The starting design was a nanobody set against 30S ribosomal protein S16 from the Microgenomates group. Structures and outcomes alike came from computation, not experiment.

Target sequence: MLTIRLTPIGKKHQRHYRIVVMPARSKLTGIPIATLGTPDKYDAKALADWITKGAQPSLKIREICKIS

Starting nanobody: QVKLEESGGGSVQTGGSLRLTCAASGRTDNIDYMGWFRQAPGKEREFVSGISRSGRTIGYADSVKGRFTISRDNAKNTVDLQMNSLKPEDTAIYYCAAIVLTKDSDITILYIYWGQGTQVTVSS

Here is the predicted structure of the unmutated complex.
């Protein structure tokens, strides 16, 4: 099962987040299948495509992308 | 802006078939994706199937592949889910979903609209 979730990037105590598609059981260091952008600027069309193909957005992603 | 109404739910025996229909009304010209999710008691809502406006993007959950078929009628603004070879594990409330991509200035914003759900019950 694929998931859509936030992954932390960046330096200690100044982390930034990106929206990625990953297998549900991936390690924190796993290579994402796709990168969709950041919470402030993401590829909404790609996000819709992945959701339509069965990728499950995390609760946080649903909040950020206004998915009820 | 978008209203979704599901129909076709009901009770069937194992091995039976049901066809769900979701009709969209309101500002339907912007609906890029439609699909179905389901939620069994005590479980999280899970993806079942989805289809893009063009029909080029189609997805199924592994648990329903080969048994369920999604189709879309853009003229009627409907999406159907033909459910064959139903199992007790398919018992759930089935929700229609529509994804709208809307431009605001130079950014594209994703909205998902949900129906109220229709009950499907599969008895042994």
């Amino acid at each position: 099962m694929l998931t859509i979730r936030l992954t932390p990037i960046g330096k200690k105590h100044q982390r930034h987040y990106r929206i990625v598609v990953m297998p549900a059981r991936s390690k924190l260091t796993g290579i994402p299948i796709a990168t969709l952008g950041t919470p402030d600027k993401y590829d909404a069309k790609a996000l819709a495509d992945w959701i339509t193909k069965g990728a499950q957005p995390s609760l946080k992603i649903r909040e950020i992308c206004k998915i009820s | 802006q978008v209203k979704l109404e599901e129909s076709g739910g009901g009770s069937v025996q194992t091995g039976g078939s049901l066809r769900l229909t979701c009709a969209a009304s309101g500002r339907t010209d912007n609906i890029d994706y439609m699909g179905w999710f389901r939620q069994a008691p005590g479980k999280e809502r899970e993806f079942v199937s989805g289809i893009s406006r063009s029909g080029r993007t189609i997805g199924y959950a592994d648990s329903v592949k080969g048994r369920f078929t999604i189709s879309r009628d853009n003229a009627k603004n409907t999406v159907d889910l033909q459910m064959n070879s139903l199992k007790p594990e398919d018992t759930a409330i089935y929700y229609c979903a529509a994804i709208v991509l809307t431009k605001d200035s130079d950014i594209t914003i994703l909205y998902i609209y949900w129906g109220q759900g229709t009950q499907v019950t599969v008895s042994s």

Numbering runs sequentially along each chain. The nanobody lay along a target helix. Its Tyr33, in CDR1, rested on Ala48, Asp49 and Thr52 and hydrogen-bonded to Asp49, while framework Phe47 and CDR2 Thr57 covered Thr52 and Lys53. From CDR3, Ile99, Leu101, Thr108, Leu110 and Ile112 spread over Ala44, Lys45, Leu47, Ala48, Ile51 and Ile67, and framework Trp114 hydrogen-bonded to the target's Ser68. Each trial made replacements in the nanobody and was judged against the reference, the best design up to then.

## Trial 1

With leucine in place of Tyr33, lysine in place of Ile51 and leucine in place of Ser52, predicted binding was poorer. Leucine could not reproduce the tyrosine's hydrogen bond to the target's Asp49, and the other two residues had only grazed Thr52. The variant had no reliable pose, so the cause stayed uncertain.

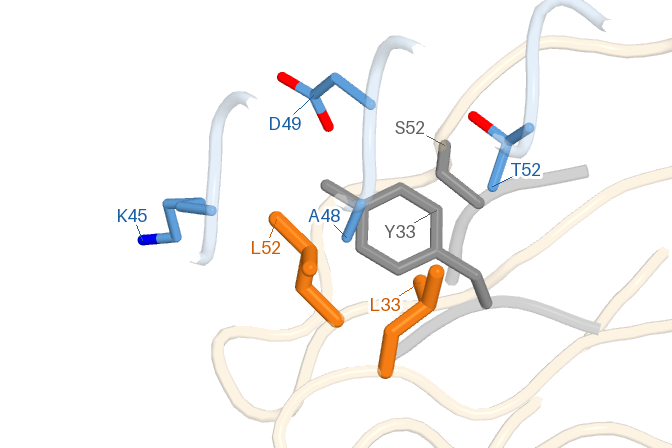
Leucine in place of Tyr33 and Ser52 near Lys45, Ala48, Asp49 and Thr52, with old side chains gray, new ones orange and target residues blue. Here and below, any dashes link polar atoms that lie close in one sampled model; the discussion ignores those that don't recur across predictions.

## Trial 2

After tyrosine went in place of Asp32, serine in place of Thr57 and threonine in place of Ile112, computed binding was reduced. Asp32 had made no steady contact, while the other replacements trimmed side chains lying against the target's Thr52, Lys53 and Ile67. No dependable pose emerged to explain the loss.

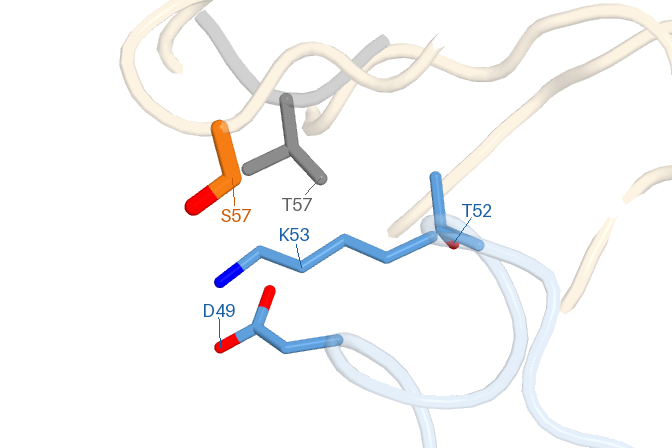
Serine in place of Thr57, beside the target's Asp49, Thr52 and Lys53.

## Trial 3

The variant with tyrosine in place of Asp32, serine in place of Thr57 and threonine in place of Val100 was predicted to bind less tightly than the reference. Val100, in CDR3, had no steady target contact. Again the placement was uncertain, and the starting design remained the reference.

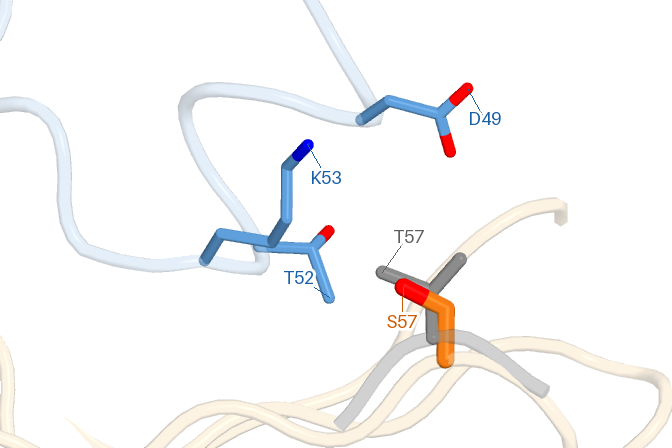
Serine in place of Thr57, overlaid on the earlier pose near the target's Asp49, Thr52 and Lys53.

## Trial 4

Once serine stood in place of both Tyr33 and Thr57, and threonine in place of Ile112, the modelled interaction strengthened greatly. Ser33 hydrogen-bonded to the target's Thr52, Ser57 kept contact with Lys53, and Thr112 traded packing on Ile67 for a backbone hydrogen bond to Ser68, which Trp114 released. The nanobody's Asp32 now formed a salt bridge with Lys45, though it also sat near the like-charged Asp49.

Removing the bulky ring may have let CDR1 settle closer, but this trial alone could not apportion credit. All three replacements went into the new reference.

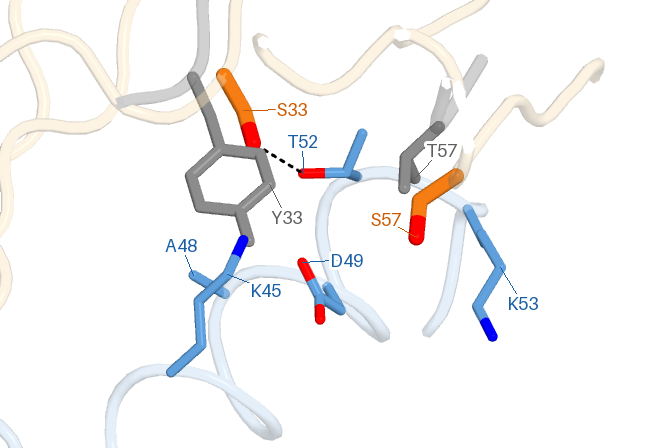
Serine in place of Tyr33 and Thr57, with the target's Lys45, Ala48, Asp49, Thr52 and Lys53.

## Trial 5

With isoleucine in place of Ser33, asparagine in place of Ser57 and arginine in place of Leu110, binding was expected to be far poorer. There was no trustworthy pose. Plausibly, losing the hydroxyl that bonded to the target's Thr52 hurt, as might bringing a charge to the nonpolar patch of Leu47, Ala48 and Ile67.

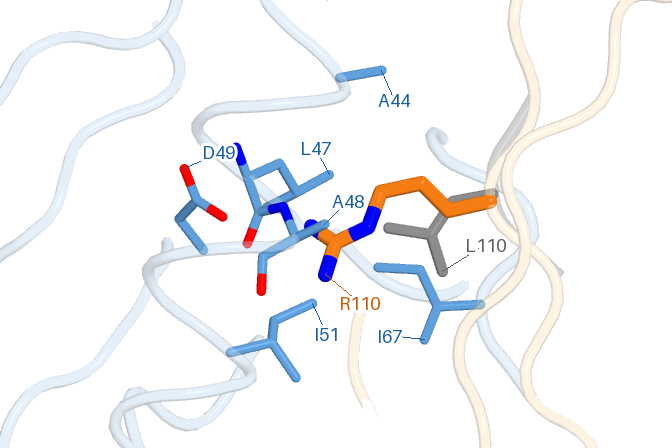
Arginine in place of Leu110, overlaid on the earlier pose near the target's Leu47, Ala48, Ile51 and Ile67.

## Trial 6

Alanine in place of Gly50, threonine in place of Ser57 and tryptophan in place of Leu101 sharply reduced predicted binding. Each added bulk near the target, at Thr52, at Lys53, and at Lys45 and Ala48, respectively. Crowding was a reasonable guess, though no reliable pose supported it.

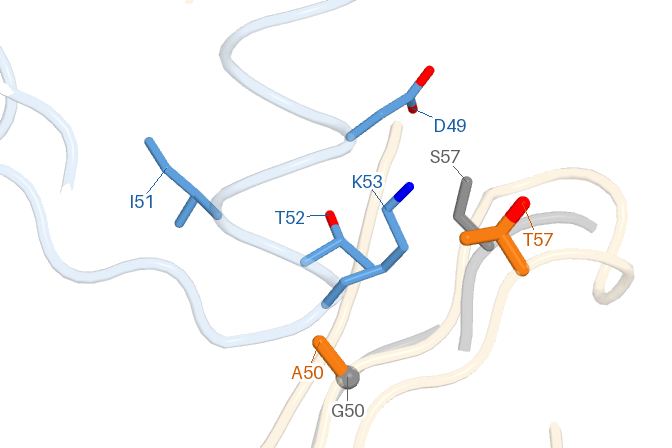
Threonine in place of Ser57 and alanine in place of Gly50, overlaid on the earlier pose by the target's Thr52 and Lys53.

## Trial 7

The variant with only tyrosine in place of Asp32 was predicted to bind more tightly, and became the reference. The salt bridge to the target's Lys45 went, but so did the acid beside Asp49. The ring lay on Ala48 and Asp49, and both Tyr32 and Ser57 hydrogen-bonded to Asp49.

This design differed from the trial 2 variant only in having serine at 33. I inferred that the helix had room for one tyrosine here, preferably at 32 with a small neighbour.

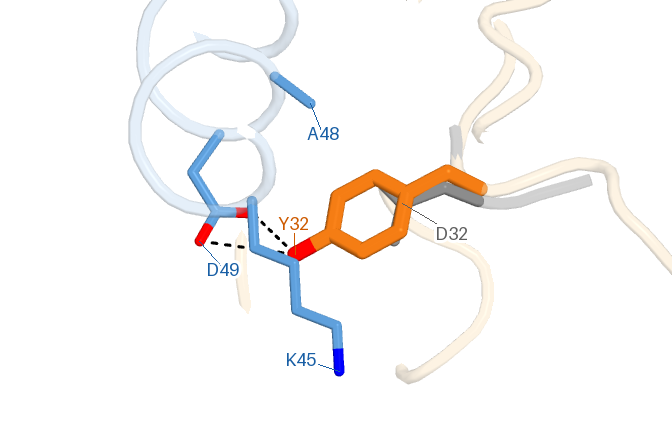
Tyrosine in place of Asp32, against the target's Lys45, Ala48 and Asp49.

## Trial 8

Once aspartate was in place of Asn30, threonine in place of Val100 and arginine in place of Lys103, the computed interaction was essentially unaltered. None of these positions touched the target steadily, before or after, and the replacements were not kept.

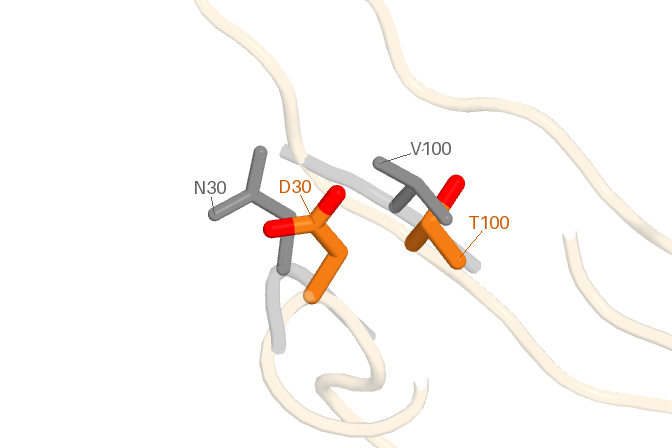
Aspartate in place of Asn30 and threonine in place of Val100, with no target residue near enough to draw.

## Trial 9

With glutamine in place of Gly59, isoleucine in place of Leu110 and histidine in place of Tyr111, predicted binding was much poorer. Ile110 added contact with the target's Ile51 and backbone hydrogen bonds with Lys66 and Ser68, while His111 stayed peripheral. But Gln59 settled on Lys53, Ser57 lost both Lys53 and Asp49, and Phe47 left Thr52. The glutamine may have pushed its neighbours off the helix.

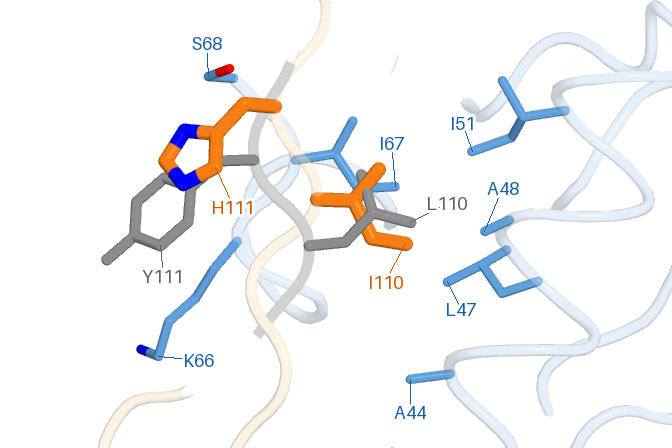
Isoleucine in place of Leu110 and histidine in place of Tyr111, near the target's Leu47, Ile51, Lys66, Ile67 and Ser68.

## Trial 10

After threonine alone went in place of Ser33, modelled binding was reduced. The hydrogen bond to the target's Thr52 survived, and Thr108 gained a backbone hydrogen bond to Tyr42, but Ser57 lost its bond to Asp49. Even one extra methyl group apparently shifted the fit.

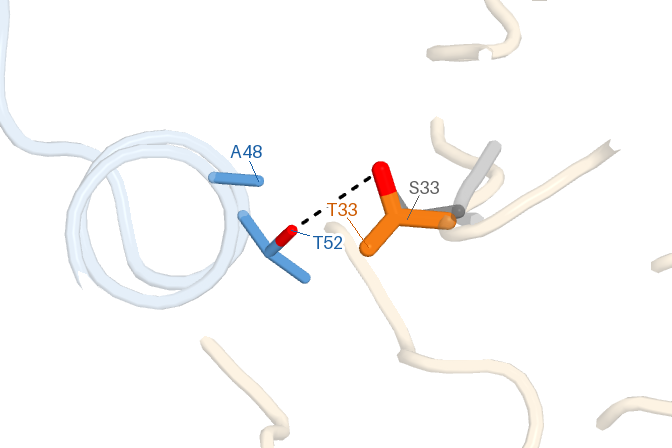
Threonine in place of Ser33, beside the target's Ala48 and Thr52.

## Trial 11

The variant with histidine in place of Tyr32, aspartate in place of Ser57 and leucine in place of Gly59 was expected to bind far less tightly. It could not be placed with confidence. Both hydroxyls bonding to the target's Asp49 had gone, one exchanged for an acid that might repel it.

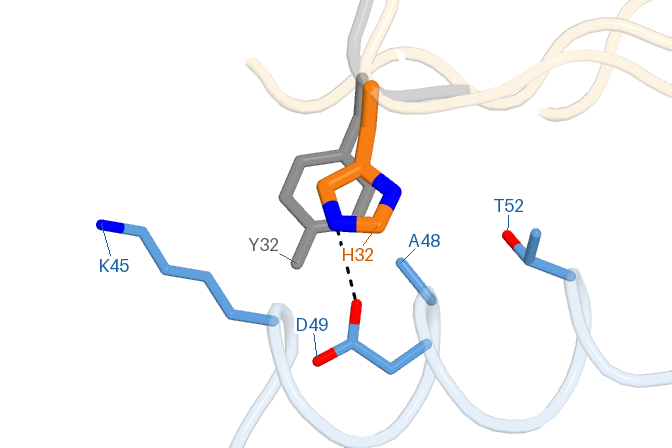
Histidine in place of Tyr32, near the target's Lys45, Ala48, Asp49 and Thr52.

## Trial 12

Once isoleucine was in place of Tyr32, valine in place of Ser33 and leucine in place of Ile51, the predicted interaction weakened greatly. No convincing pose remained. The new CDR1 side chains could not hydrogen-bond to the target's Asp49 or Thr52, which probably mattered.

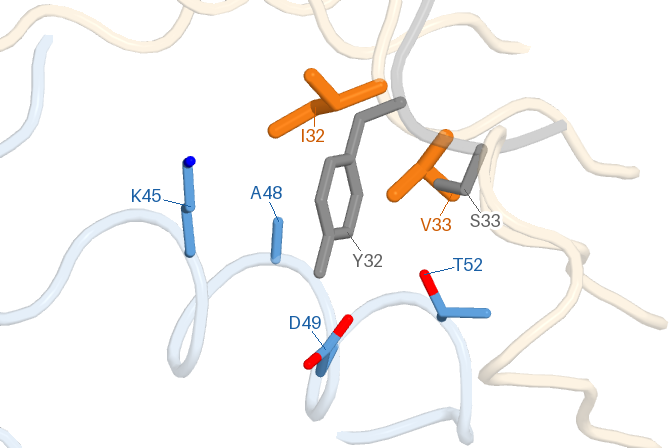
Isoleucine in place of Tyr32 and valine in place of Ser33, near the target's Ala48, Asp49 and Thr52.

## Trial 13

With glycine in place of Tyr32, serine in place of Gly50 and lysine in place of Ile51, binding was computed to be far poorer. The pose was again unresolved. Glycine removed the ring covering the target's Ala48 and Asp49, although the two CDR2 replacements near Thr52 may also have contributed.

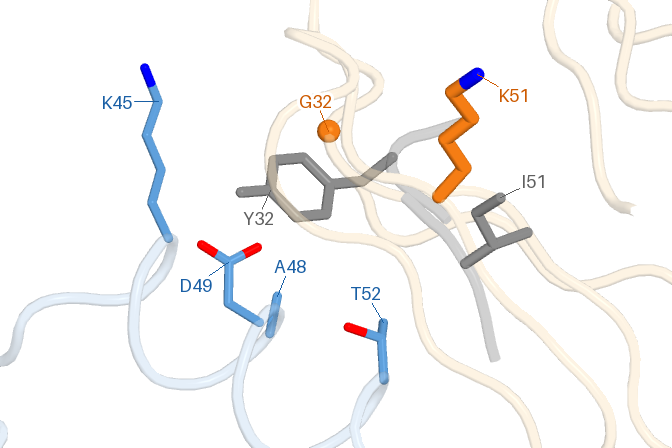
Glycine in place of Tyr32 and lysine in place of Ile51, with the target's Lys45, Ala48, Asp49 and Thr52.

## Trial 14

Histidine in place of Ile51, asparagine in place of Gly59 and arginine in place of Tyr111 greatly reduced predicted binding. His51 and Arg111 only brushed the target. Asn59 bonded to the backbone of Thr52 and lay on Lys53, but Ser57 lost its contacts, as in trial 9. New contacts from Ile99, Leu101 and Trp114 evidently did not compensate.

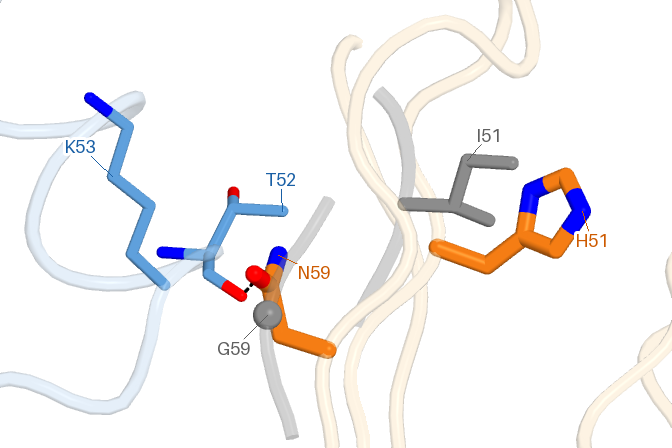
Asparagine in place of Gly59 and histidine in place of Ile51, by the target's Thr52 and Lys53.

## Trial 15

The variant with just methionine in place of Gly59 was predicted to bind far less tightly, with no reliable pose. This isolated a position where glutamine, leucine and asparagine had each accompanied large losses. Glycine probably allowed a close approach to the target's Thr52 and Lys53 that these side chains obstructed.

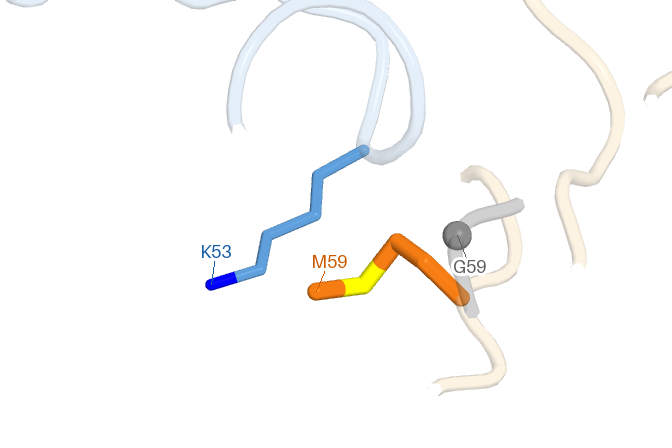
Methionine in place of Gly59, next to the target's Lys53.

## Trial 16

Once serine was in place of Gly50, valine in place of Ile99 and isoleucine in place of Thr112, the modelled interaction weakened markedly. Ser50 bonded to the backbone of the target's Thr52, and Ile112 regained Ile67. However, the shorter Val99 scarcely reached Ile51, Phe47 lost Thr52 and Ser57 lost Lys53. Looser packing along the helix seemed to outweigh the gains.

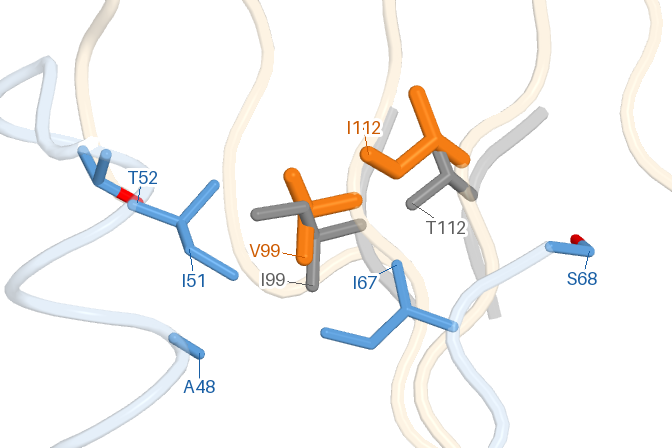
Valine in place of Ile99 and isoleucine in place of Thr112, near the target's Ala48, Ile51, Ile67 and Ser68.

## Trial 17

With threonine in place of Val100, lysine in place of Ile107 and aspartate in place of Tyr111, predicted binding was better, and all three were kept. None of the new residues touched the target steadily, so the effect was presumably indirect, perhaps through the shape of CDR3. Ile99 gained the target's Ala48, Leu101 gained Ala44 and Thr112 hydrogen-bonded to Ser68, while Leu110 lost Ile67.

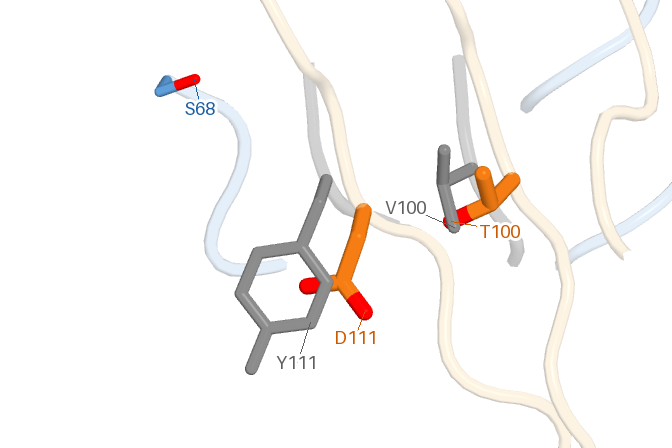
Aspartate in place of Tyr111 and threonine in place of Val100, with the target's Ser68.

## The resulting design

The trial 17 variant was the best overall, with a confidently modelled interface and far better predicted binding than the start. It carried Tyr32, Ser33, Ser57, Thr100, Lys107, Asp111 and Thr112.

Final nanobody: QVKLEESGGGSVQTGGSLRLTCAASGRTDNIYSMGWFRQAPGKEREFVSGISRSGRSIGYADSVKGRFTISRDNAKNTVDLQMNSLKPEDTAIYYCAAITLTKDSDKTILDTYWGQGTQVTVSS

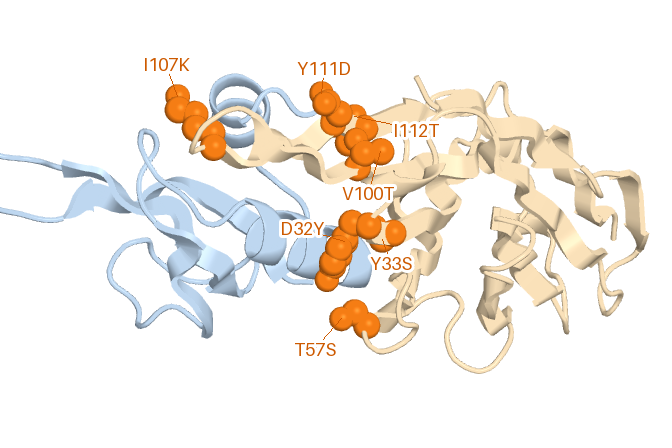
The whole final complex, target pale blue and nanobody pale orange, with side chains that differ from the start as orange spheres.

The predictions favored a close fit to the target's helix, held by uncharged hydroxyls: nanobody Tyr32 lying on Lys45 and Ala48 and bonding to Asp49, Ser33 bonding to Thr52, and Ser57 bonding to Asp49 beside Lys53. Nonpolar nanobody residues supplied the packing, with Phe47 over Thr52 to Gly54, and Ile99, Leu101 and Leu110 over Ala44, Leu47, Ala48 and Ile51. Thr112 and Trp114 offered hydrogen bonds to the target's Ser68.

The predictions most clearly disfavored anything larger than serine at nanobody position 33, and the side chains tried in place of Gly59. Enlarging Gly50, replacing Tyr32, shortening Ile99 and putting a charge at 57 or 110 also looked unfavorable, though these were tested only in combination. New contacts did not pay when they came at the expense of Ser57's hold on the helix.